Substitutions in an antibody Fv designed against a Rieske domain-containing protein

The target is a Rieske domain-containing protein from Flavobacteriaceae, possibly just one domain of it: MKKLIFFFSLLGILTACSNDDNVNQNPNLLDVNVNYFVDMNLPQFNALNFPSNPVYIGNQGNGGIYVMNTGPNQFVAWDAADPNHPFTNECPTMELDGIQVTCACEGNTYELFTGNFMESENELQYTLWAYRVTVNGNNTLQITN

The starting binder is an antibody Fv: VH: EVQLVQSGPELKKPGASVKVSCKASGYTSTTYAINWVRQAPGQGLEWMGWILTGTGRTTYADDFKGRFVFSLDTSVSTAYLQISSLKAEDTAVYYCERSQNYGNWGQGTLVTVSS VL: DIQVTQSPSSLSASVGDRVTITCITSTDVFILLNWYQQKPGKVPKLLISGIPGLRPGVPSRFSGSGSGTDFTLTISSLQPEDVATYYCLQNYSRPKTFGQGTKVEIK

The two are predicted to dock like this:
């Protein structure tokens, strides 16, 4: 009885560290406060009424934010800085091509539906830095940390 | 909204060079990729490669490594395709393209190479 | 390189017919397949980027479907202005690869 209890306690400790402690920590990016309102009735955001039409929001997060409609009342928002190296003047905001973004320095490429990396000359450790999107009434969104 | 305006048609002899321009007009708040696409007469579309406007980083499809060079002049928001040692099989319409909001294709530049 | 096989190479249909064009990729490209329309003498126009949602200004009779390796463009009711060549493009890896094109004509 006593040996079983210690055995379960040890296994519980080993398995409990894997999921909930994986806070989105990234040594390359800063956790900048974001609380941004989007009105999709405005011309600059109207594309968000249609899937696969990303819109860039400057002066938010590290490199700005790419926001995109992924389906009915479904949106994603990603920091536009490459999460796999420091954000610098030499490595600017990632460049949009359809629903992909590419770092102009190293060619790291990510797709905007899930934020997963796709193509790289280097072994990548981090996917895109995510922001929360809350869908409001009146065709509006709130983008937050 | 960005519009892509390309230079006019070119008639060249074999062995010459040509430089096609692709000027972005309108405002953009970030850098972007410019794709180059070739369409030979009566043929389909062919991806040649791209240039990333933030750094000028280029990627070429295998058939376009060598005589085809992409470049930028960011002071005038213009991308270039230069083709050296022109051959008859280079006769085609050359497009620049940016995939953002509604898709932006240049109007195409016909390059004709004949002796 | 990812090969993209587009079929049919051409088709003729009557106004109002349902038209289906297929692209098959040699490897899984997720949802990263685009559809373009090129009317005679015109520049290509993007119809569908990635998922089956329509781009602004594209008539609702156009739809795209599929993921992985099998993709379909459907025109639910063919119109005279839909006479064009249609291309798919895989945008999963570089070099990007176009299908060979499907020429659509009215009978």
């Amino acid at each position: 009885m006593k040996k079983l209890i210690f055995f379960f306690s040890l296994l519980g400790i080993l398995t409990a560290c894997s999921n909930d402690d994986n806070v989105n920590q990234n040594p390359n990016l800063l956790d900048v406060n974001v609380n941004y309102f989007v009105d999709m009735n405005l011309p600059q955001f109207n594309a968000l009424n249609f899937p696969s039409n990303p819109v860039y929001i400057g002066n938010q997060g590290n490199g700005g934010i790419y926001v995109m409609n992924t389906g009915p009342n479904q949106f994603v928002a990603w920091d536009a800085a490459d999460p796999n190296h420091p954000f610098t003047n030499e490595c600017p905001t990632m460049e949009l091509d359809g629903i992909q973004v590419t770092c102009a320095c190293e060619g790291n490429t990510y797709e905007l539906f899930t934020g997963n990396f796709m193509e790289s000359e280097n072994e990548l450790q981090y996917t895109l830095w995510a922001y929360r999107v809350t869908v409001n009434g009146n065709n509006t969104l709130q983008i937050t940390n | 909204e960005v519009q892509l305006v390309q230079s006019g048609p070119e008639l060249k002899k074999p062995g010459a060079s040509v430089k096609v321009s692709c000027k972005a007009s309108g405002y953009t708040s970030t850098t972007y990729a410019i794709n180059w696409v070739r369409q030979a007469p009566g043929q389909g579309l062919e991806w040649m490669g791209w240039i990333l406007t933030g750094t000028g980083r280029t990627t070429y499809a295998d058939d376009f490594k060598g005589r085809f060079v992409f470049s930028l002049d960011t002071s005038v928001s213009t991308a270039y395709l230069q083709i050296s040692s022109l051959k008859a099989e280079d006769t085609a319409v050359y497009y620049c393209e940016r995939s953002q909001n509604y898709g932006n294709w240049g109007q195409g530049t016909l390059v004709t190479v004949s002796s | 390189d990812i090969q993209v096989t587009q079929s049919p190479s051409s088709l003729s249909a009557s106004v109002g017919d349902r038209v289906t064009i297929t692209c098959i990729t040699s490897t899984d490209v997720f949802i990263l397949l685009n559809w373009y329309q090129q009317k005679p003498g015109k520049v290509p126009k993007l119809l569908i980027s990635g998922i089956p949602g329509l781009r602004p200004g594209v008539p609702s009779r156009f739809s795209g479907s599929g993921s992985g390796t099998d993709f379909t463009l459907t025109i639910s009711s063919l119109q005279p202005e839909d006479v064009a060549t249609y291309y798919c493009l895989q945008n999963y890896s570089r070099p990007k690869t176009f299908g060979q094109g499907t020429k659509v004509e009215i009978k």

Binder residues are marked HC (heavy chain) or LC (light chain), and unmarked residues belong to the target. Numbering runs sequentially along each chain, not by an antibody scheme. All structures and effects on binding described here are computed, not measured.

The site combines strands and loops. In the starting model, the heavy chain covers the acidic Glu95 and Asp97 and the loop from Ala104 to Glu106. The light chain meets Gln100, a largely hydrophobic patch around Ile99, Phe113 and Met118, and the loop from Phe50 to Asn53. Each mutant is compared with the parent, the best design so far.

1. What happens with threonine in place of HC Leu52? Prediction: the mutant is expected to be a far weaker binder, and the parent stays. The leucine, in CDR-H2, rests against Glu95 and Ala104. Threonine is shorter and more polar, so it may fail to fill that space. The mutant has no reliable pose in which to check this.

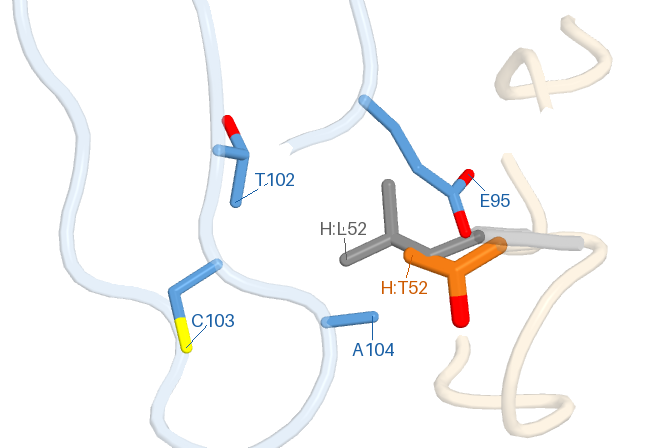
Threonine in place of HC Leu52 near Glu95, Thr102 and Ala104, with the old side chain gray, the new one orange and target residues blue. The close-ups each come from a single predicted structure, whose polar contacts are dashed; a bond that most other predictions lack is treated as absent in the text.

2. What about histidine in place of LC Asn91, with leucine in place of LC Arg94? Prediction: the mutant ranks about level, and neither substitution is kept. In CDR-L3, the histidine retains the backbone hydrogen bond to Gln100 and adds a side-chain bond. The leucine gives up the arginine's bonds to Thr109 and Glu119, while HC Tyr102 picks up Asn53. Gains and losses may cancel.

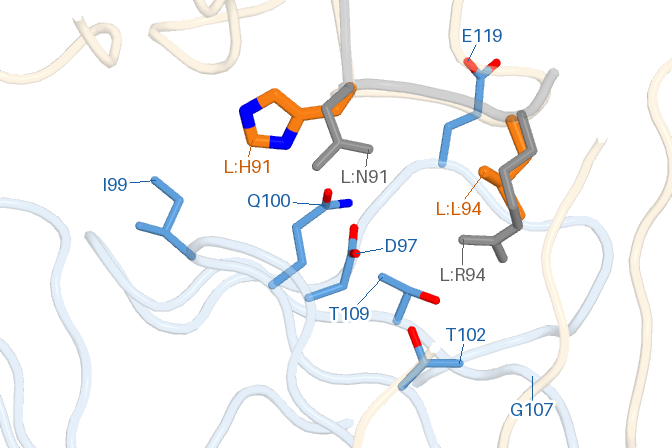
Histidine in place of LC Asn91 and leucine in place of LC Arg94, with Gln100, Thr109 and Glu119.

3. How does tyrosine fare in place of LC Leu32? Prediction: it is expected to hurt, so leucine remains. Both side chains touch Ile99, Glu111 and Met118 from CDR-L1, and tyrosine adds a hydrogen bond to Glu111. However, nearby LC Phe30 loses Glu111 and Phe113, and LC Ser49 loses its backbone bond to Ser52. The new hydrogen bond, even with a new salt bridge from LC Arg94 to Asp97, apparently does not repay the disturbance.

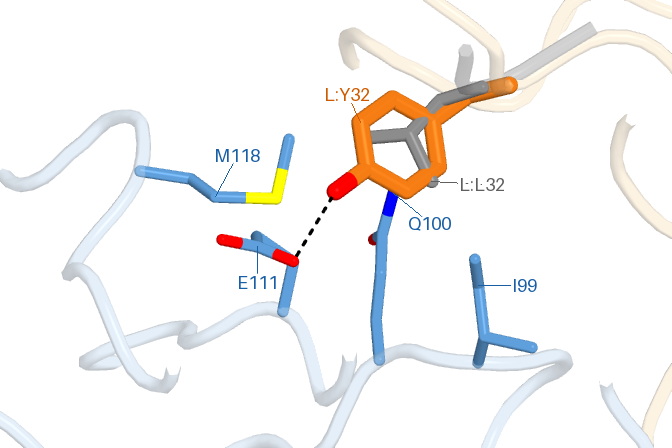
Tyrosine in place of LC Leu32, beside Ile99, Glu111 and Met118.

4. Suppose isoleucine goes in place of LC Phe30, and phenylalanine in place of LC Leu32? Prediction: binding is expected to change little, and the parent stands. LC Ile30 makes no lasting contact where the ring met Glu111 and Phe113. LC Phe32 keeps the leucine's partners, Ile99, Glu111 and Met118. A ring therefore seems able to fit at position 32, and tyrosine's hydroxyl may have been the difficulty, though the second substitution clouds the comparison.

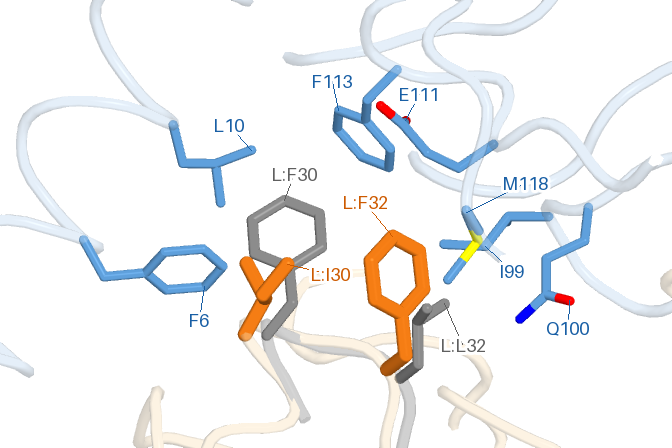
Phenylalanine in place of LC Leu32 and isoleucine in place of LC Phe30, with Ile99, Glu111, Phe113 and Met118.

5. What if isoleucine in place of LC Phe30 comes with lysine in place of LC Arg94? Prediction: this mutant is less likely to bind, by the model, and is dropped. The isoleucine again loses Glu111 and Phe113. Lysine preserves the positive charge and the backbone bond to Glu119, but not the bond to Thr109. Each position has already changed in a mutant that ranked level, so the losses may matter only together or when nothing offsets them.

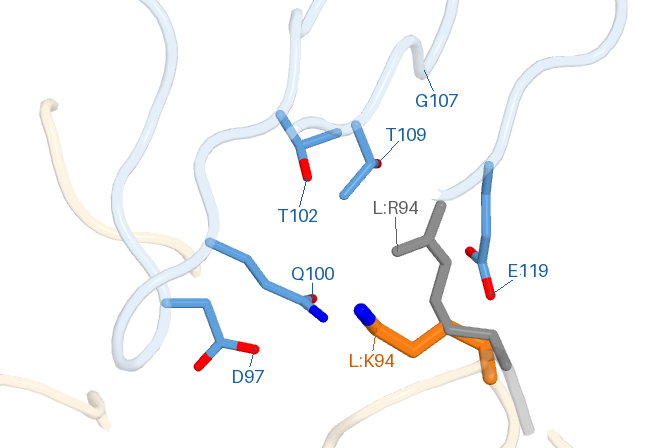
Lysine in place of LC Arg94, near Thr109 and Glu119.

6. What does threonine do in place of LC Asn91? Prediction: it is expected to help, and this mutant becomes the parent. Threonine keeps the backbone bond to Gln100 and adds another through its hydroxyl. The pose also shifts: HC Thr31 moves from Glu95 to Cys91, HC Trp50 trades Asp97 for Gly107, HC Leu52 reaches Glu106, and HC Asn35 lets go of Asp97. A compact polar side chain seems to suit Gln100, although the new seating may contribute too.

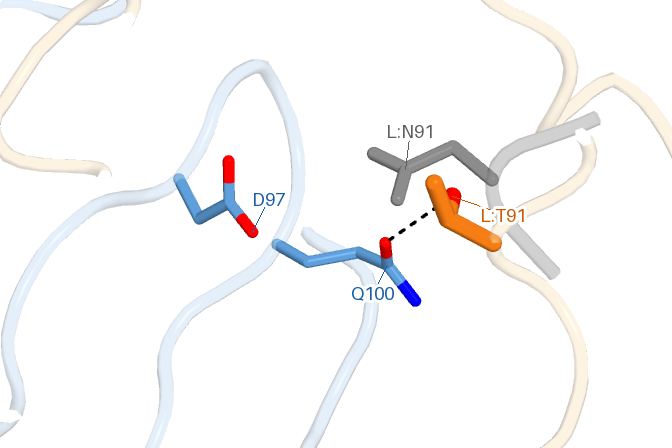
Threonine in place of LC Asn91, with Asp97 and Gln100.

7. What follows from tryptophan in place of HC Leu52, plus isoleucine in place of LC Pro52? Prediction: the mutant ranks far lower and is discarded. In the parent, the leucine lies against Ala104, Glu106 and Gly107, and the CDR-L2 proline against Pro51. No dependable pose emerges for the mutant. Tryptophan may be too bulky, which would fit a need for a mid-sized side chain at HC 52, but the light-chain substitution could also be responsible.

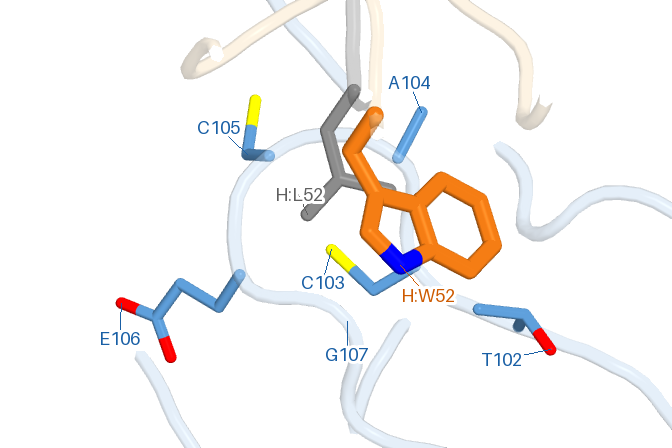
Tryptophan in place of HC Leu52, near Ala104, Glu106 and Gly107.

8. How about proline in place of LC Gly53, and aspartate in place of LC Thr91? Prediction: a weaker binder is expected, so the parent is retained. The proline settles against Pro51, which glycine only grazed. The aspartate keeps just the backbone bond to Gln100 and brings a negative charge close to Asp97. The pose shifts, undoing heavy-chain contacts with Cys91, Glu106 and Gly107 while forming others with Leu96 and Asp97. Charge repulsion is a plausible cause, though the proline is not tested alone.

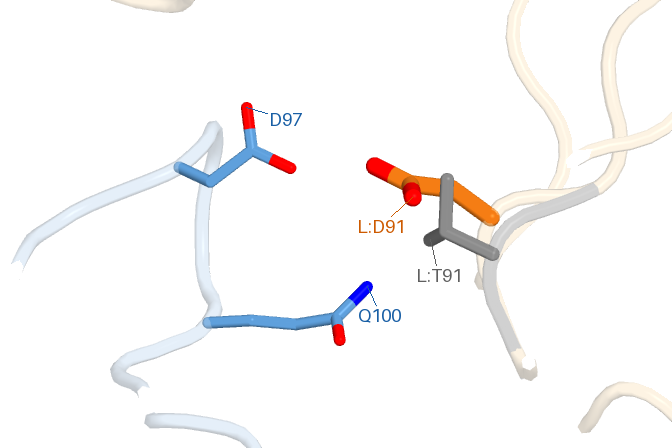
Aspartate in place of LC Thr91, with Asp97 and Gln100.

9. What comes of phenylalanine in place of HC Thr55, with valine in place of LC Ile31? Prediction: the ranking is essentially unchanged, and neither is adopted. The CDR-H2 threonine's bond to the Cys105 backbone gives way to ring contact with Ala104. The shorter valine no longer holds Ile99 and Phe113. Heavy-chain contacts with Cys91, Glu106 and Gly107 also go, while LC Tyr92 gains Met118. The contacts do not explain why so many losses cost so little.

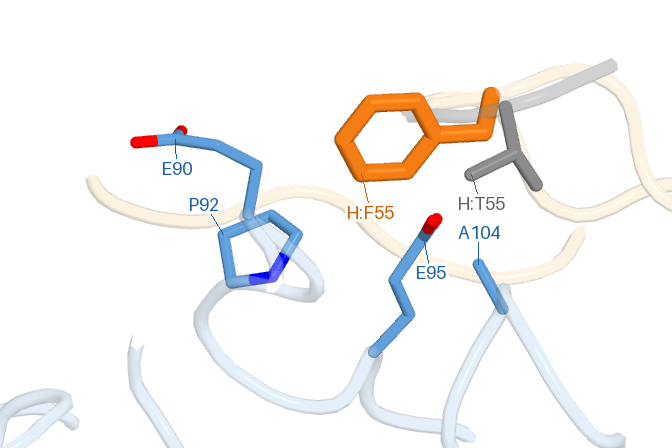
Phenylalanine in place of HC Thr55, near Glu95 and Ala104, with the old binder laid onto the new pose.

10. And asparagine in place of both HC Thr31 and HC Tyr102? Prediction: no real difference is expected, and the parent carries on. In CDR-H1, HC Asn31 exchanges contact with Cys91 for a hydrogen bond to the Glu90 backbone, apparently an even trade. HC 102, in CDR-H3, has no stable partner on the target before or after.

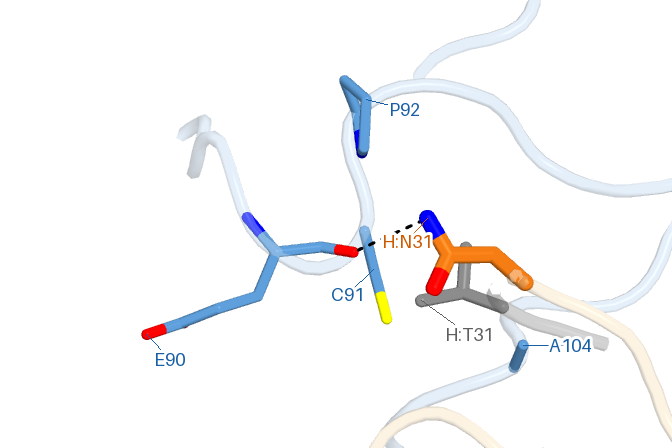
Asparagine in place of HC Thr31, near Glu90 and Cys91.

11. What is the effect of leucine in place of HC Thr31, together with tyrosine in place of LC Pro52? Prediction: the mutant is more likely to bind, by the model, and both substitutions enter the parent. Each keeps its predecessor's partner, Cys91 for the leucine and Pro51 for the tyrosine, and HC Tyr32 now touches Glu95. The larger side chains may bury more nonpolar surface, but their contributions cannot be separated.

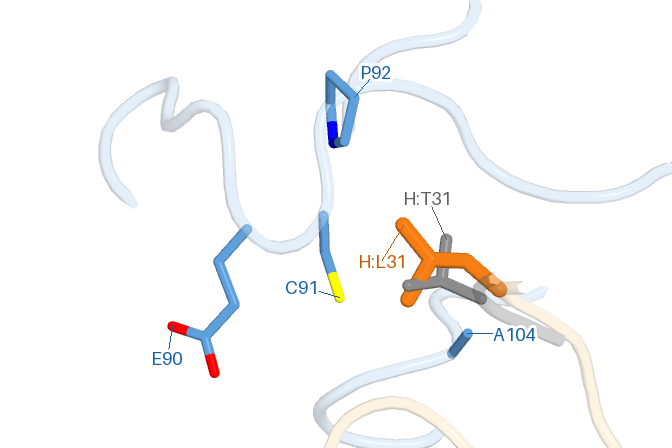
Leucine in place of HC Thr31, near Glu90, Cys91 and Pro92.

12. Does leucine in place of HC Ala33 alter the picture? Prediction: the mutant ranks alongside the parent and is not taken forward. Alanine only skims Glu95, whereas leucine reaches from CDR-H1 to both Glu95 and Thr102. Meanwhile HC Tyr32 loses Glu95 and HC Trp50 loses Gly107, so the added bulk seems merely to redistribute contact.

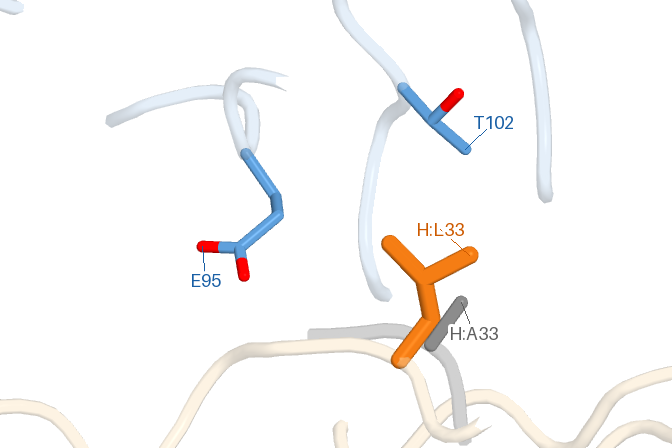
Leucine in place of HC Ala33, with Glu95 and Thr102.

13. What if leucine in place of HC Ala33 is joined by lysine in place of HC Gly54? Prediction: this is expected to be a stronger binder, and it becomes the parent. The pose shifts, and the leucine now lies against Asp97. Glycine's backbone bond to Ala104 is replaced by lysine's backbone bond to Glu95 and contact with Ala104. HC Leu31 leaves Cys91 for Tyr56 and Thr93, and pairs its backbone with that of Leu96. Since HC Leu33 alone made little difference, the lysine appears to tip the balance, by itself or with the leucine. Its charge may suit this acidic surface, although it forms no salt bridge.

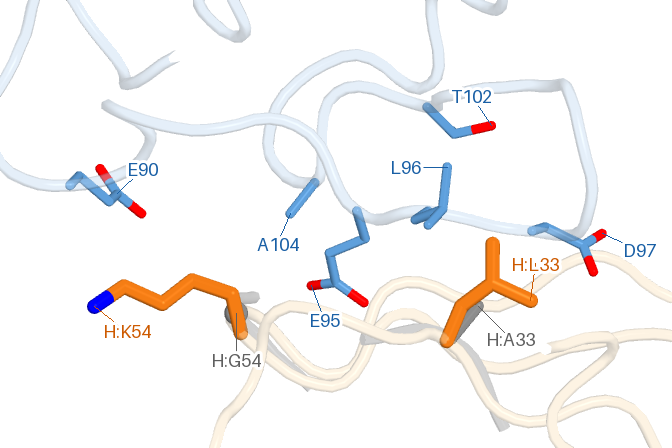
Lysine in place of HC Gly54 and leucine in place of HC Ala33, near Glu95, Asp97 and Ala104, with the old binder laid onto the new pose.

14. What about tyrosine in place of HC Leu33, and tryptophan in place of LC Ile31? Prediction: the pair is expected to hurt badly, and the parent stays. The leucine sat against Asp97, and the isoleucine against Ile99 and Phe113. The mutant yields no trustworthy pose. Either large ring could crowd an already occupied space, and this pairing cannot show which.

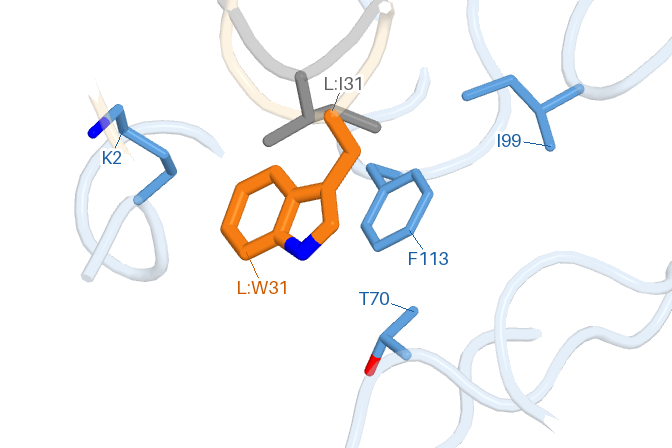
Tryptophan in place of LC Ile31, near Thr70, Ile99 and Phe113.

The best design overall is mutant 13, which carries HC Leu31, HC Leu33, HC Lys54, LC Tyr52 and LC Thr91. It ranks far above the start, and its interface is predicted with confidence.

Its sequence is: VH: EVQLVQSGPELKKPGASVKVSCKASGYTSTLYLINWVRQAPGQGLEWMGWILTKTGRTTYADDFKGRFVFSLDTSVSTAYLQISSLKAEDTAVYYCERSQNYGNWGQGTLVTVSS VL: DIQVTQSPSSLSASVGDRVTITCITSTDVFILLNWYQQKPGKVPKLLISGIYGLRPGVPSRFSGSGSGTDFTLTISSLQPEDVATYYCLQTYSRPKTFGQGTKVEIK

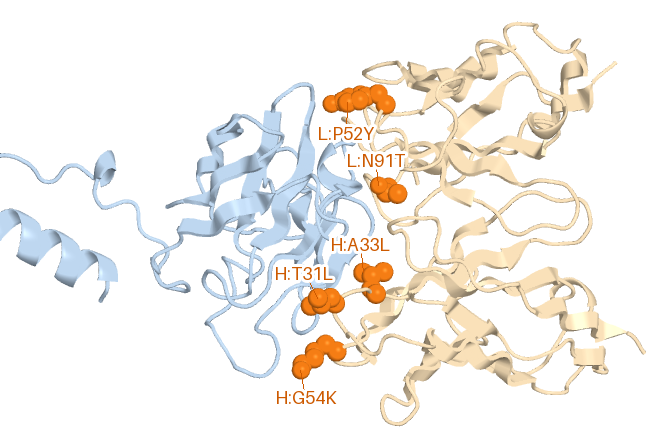
The whole final complex, with the target pale blue, the binder pale orange and the side chains that differ from the start as orange spheres.

For this target, the predictions favor a binder that follows the stretch from Glu95 to Gln100 with hydrogen bonds. HC Leu31, HC Thr53 and HC Lys54 use their backbones to hold Leu96 and Glu95. HC Asn35 bonds to Asp97, LC Lys96 forms a salt bridge with it, and a small polar side chain, LC Thr91, engages Gln100.

Around these bonds, they favor mid-sized hydrophobic side chains: HC Leu52 against Thr102 and Ala104, HC Leu31 against Tyr56 and Thr93, and LC Ile31 and LC Leu32 over the Ile99 patch. At the edge there is room for LC Tyr52, which touches Pro51 and bonds to the Thr70 backbone.

The clearest things to avoid are threonine at HC 52 and tyrosine at LC 32. On evidence from paired substitutions only, the predictions also discourage another acid near Asp97 at LC 91, and large rings at HC 33, HC 52 or LC 31.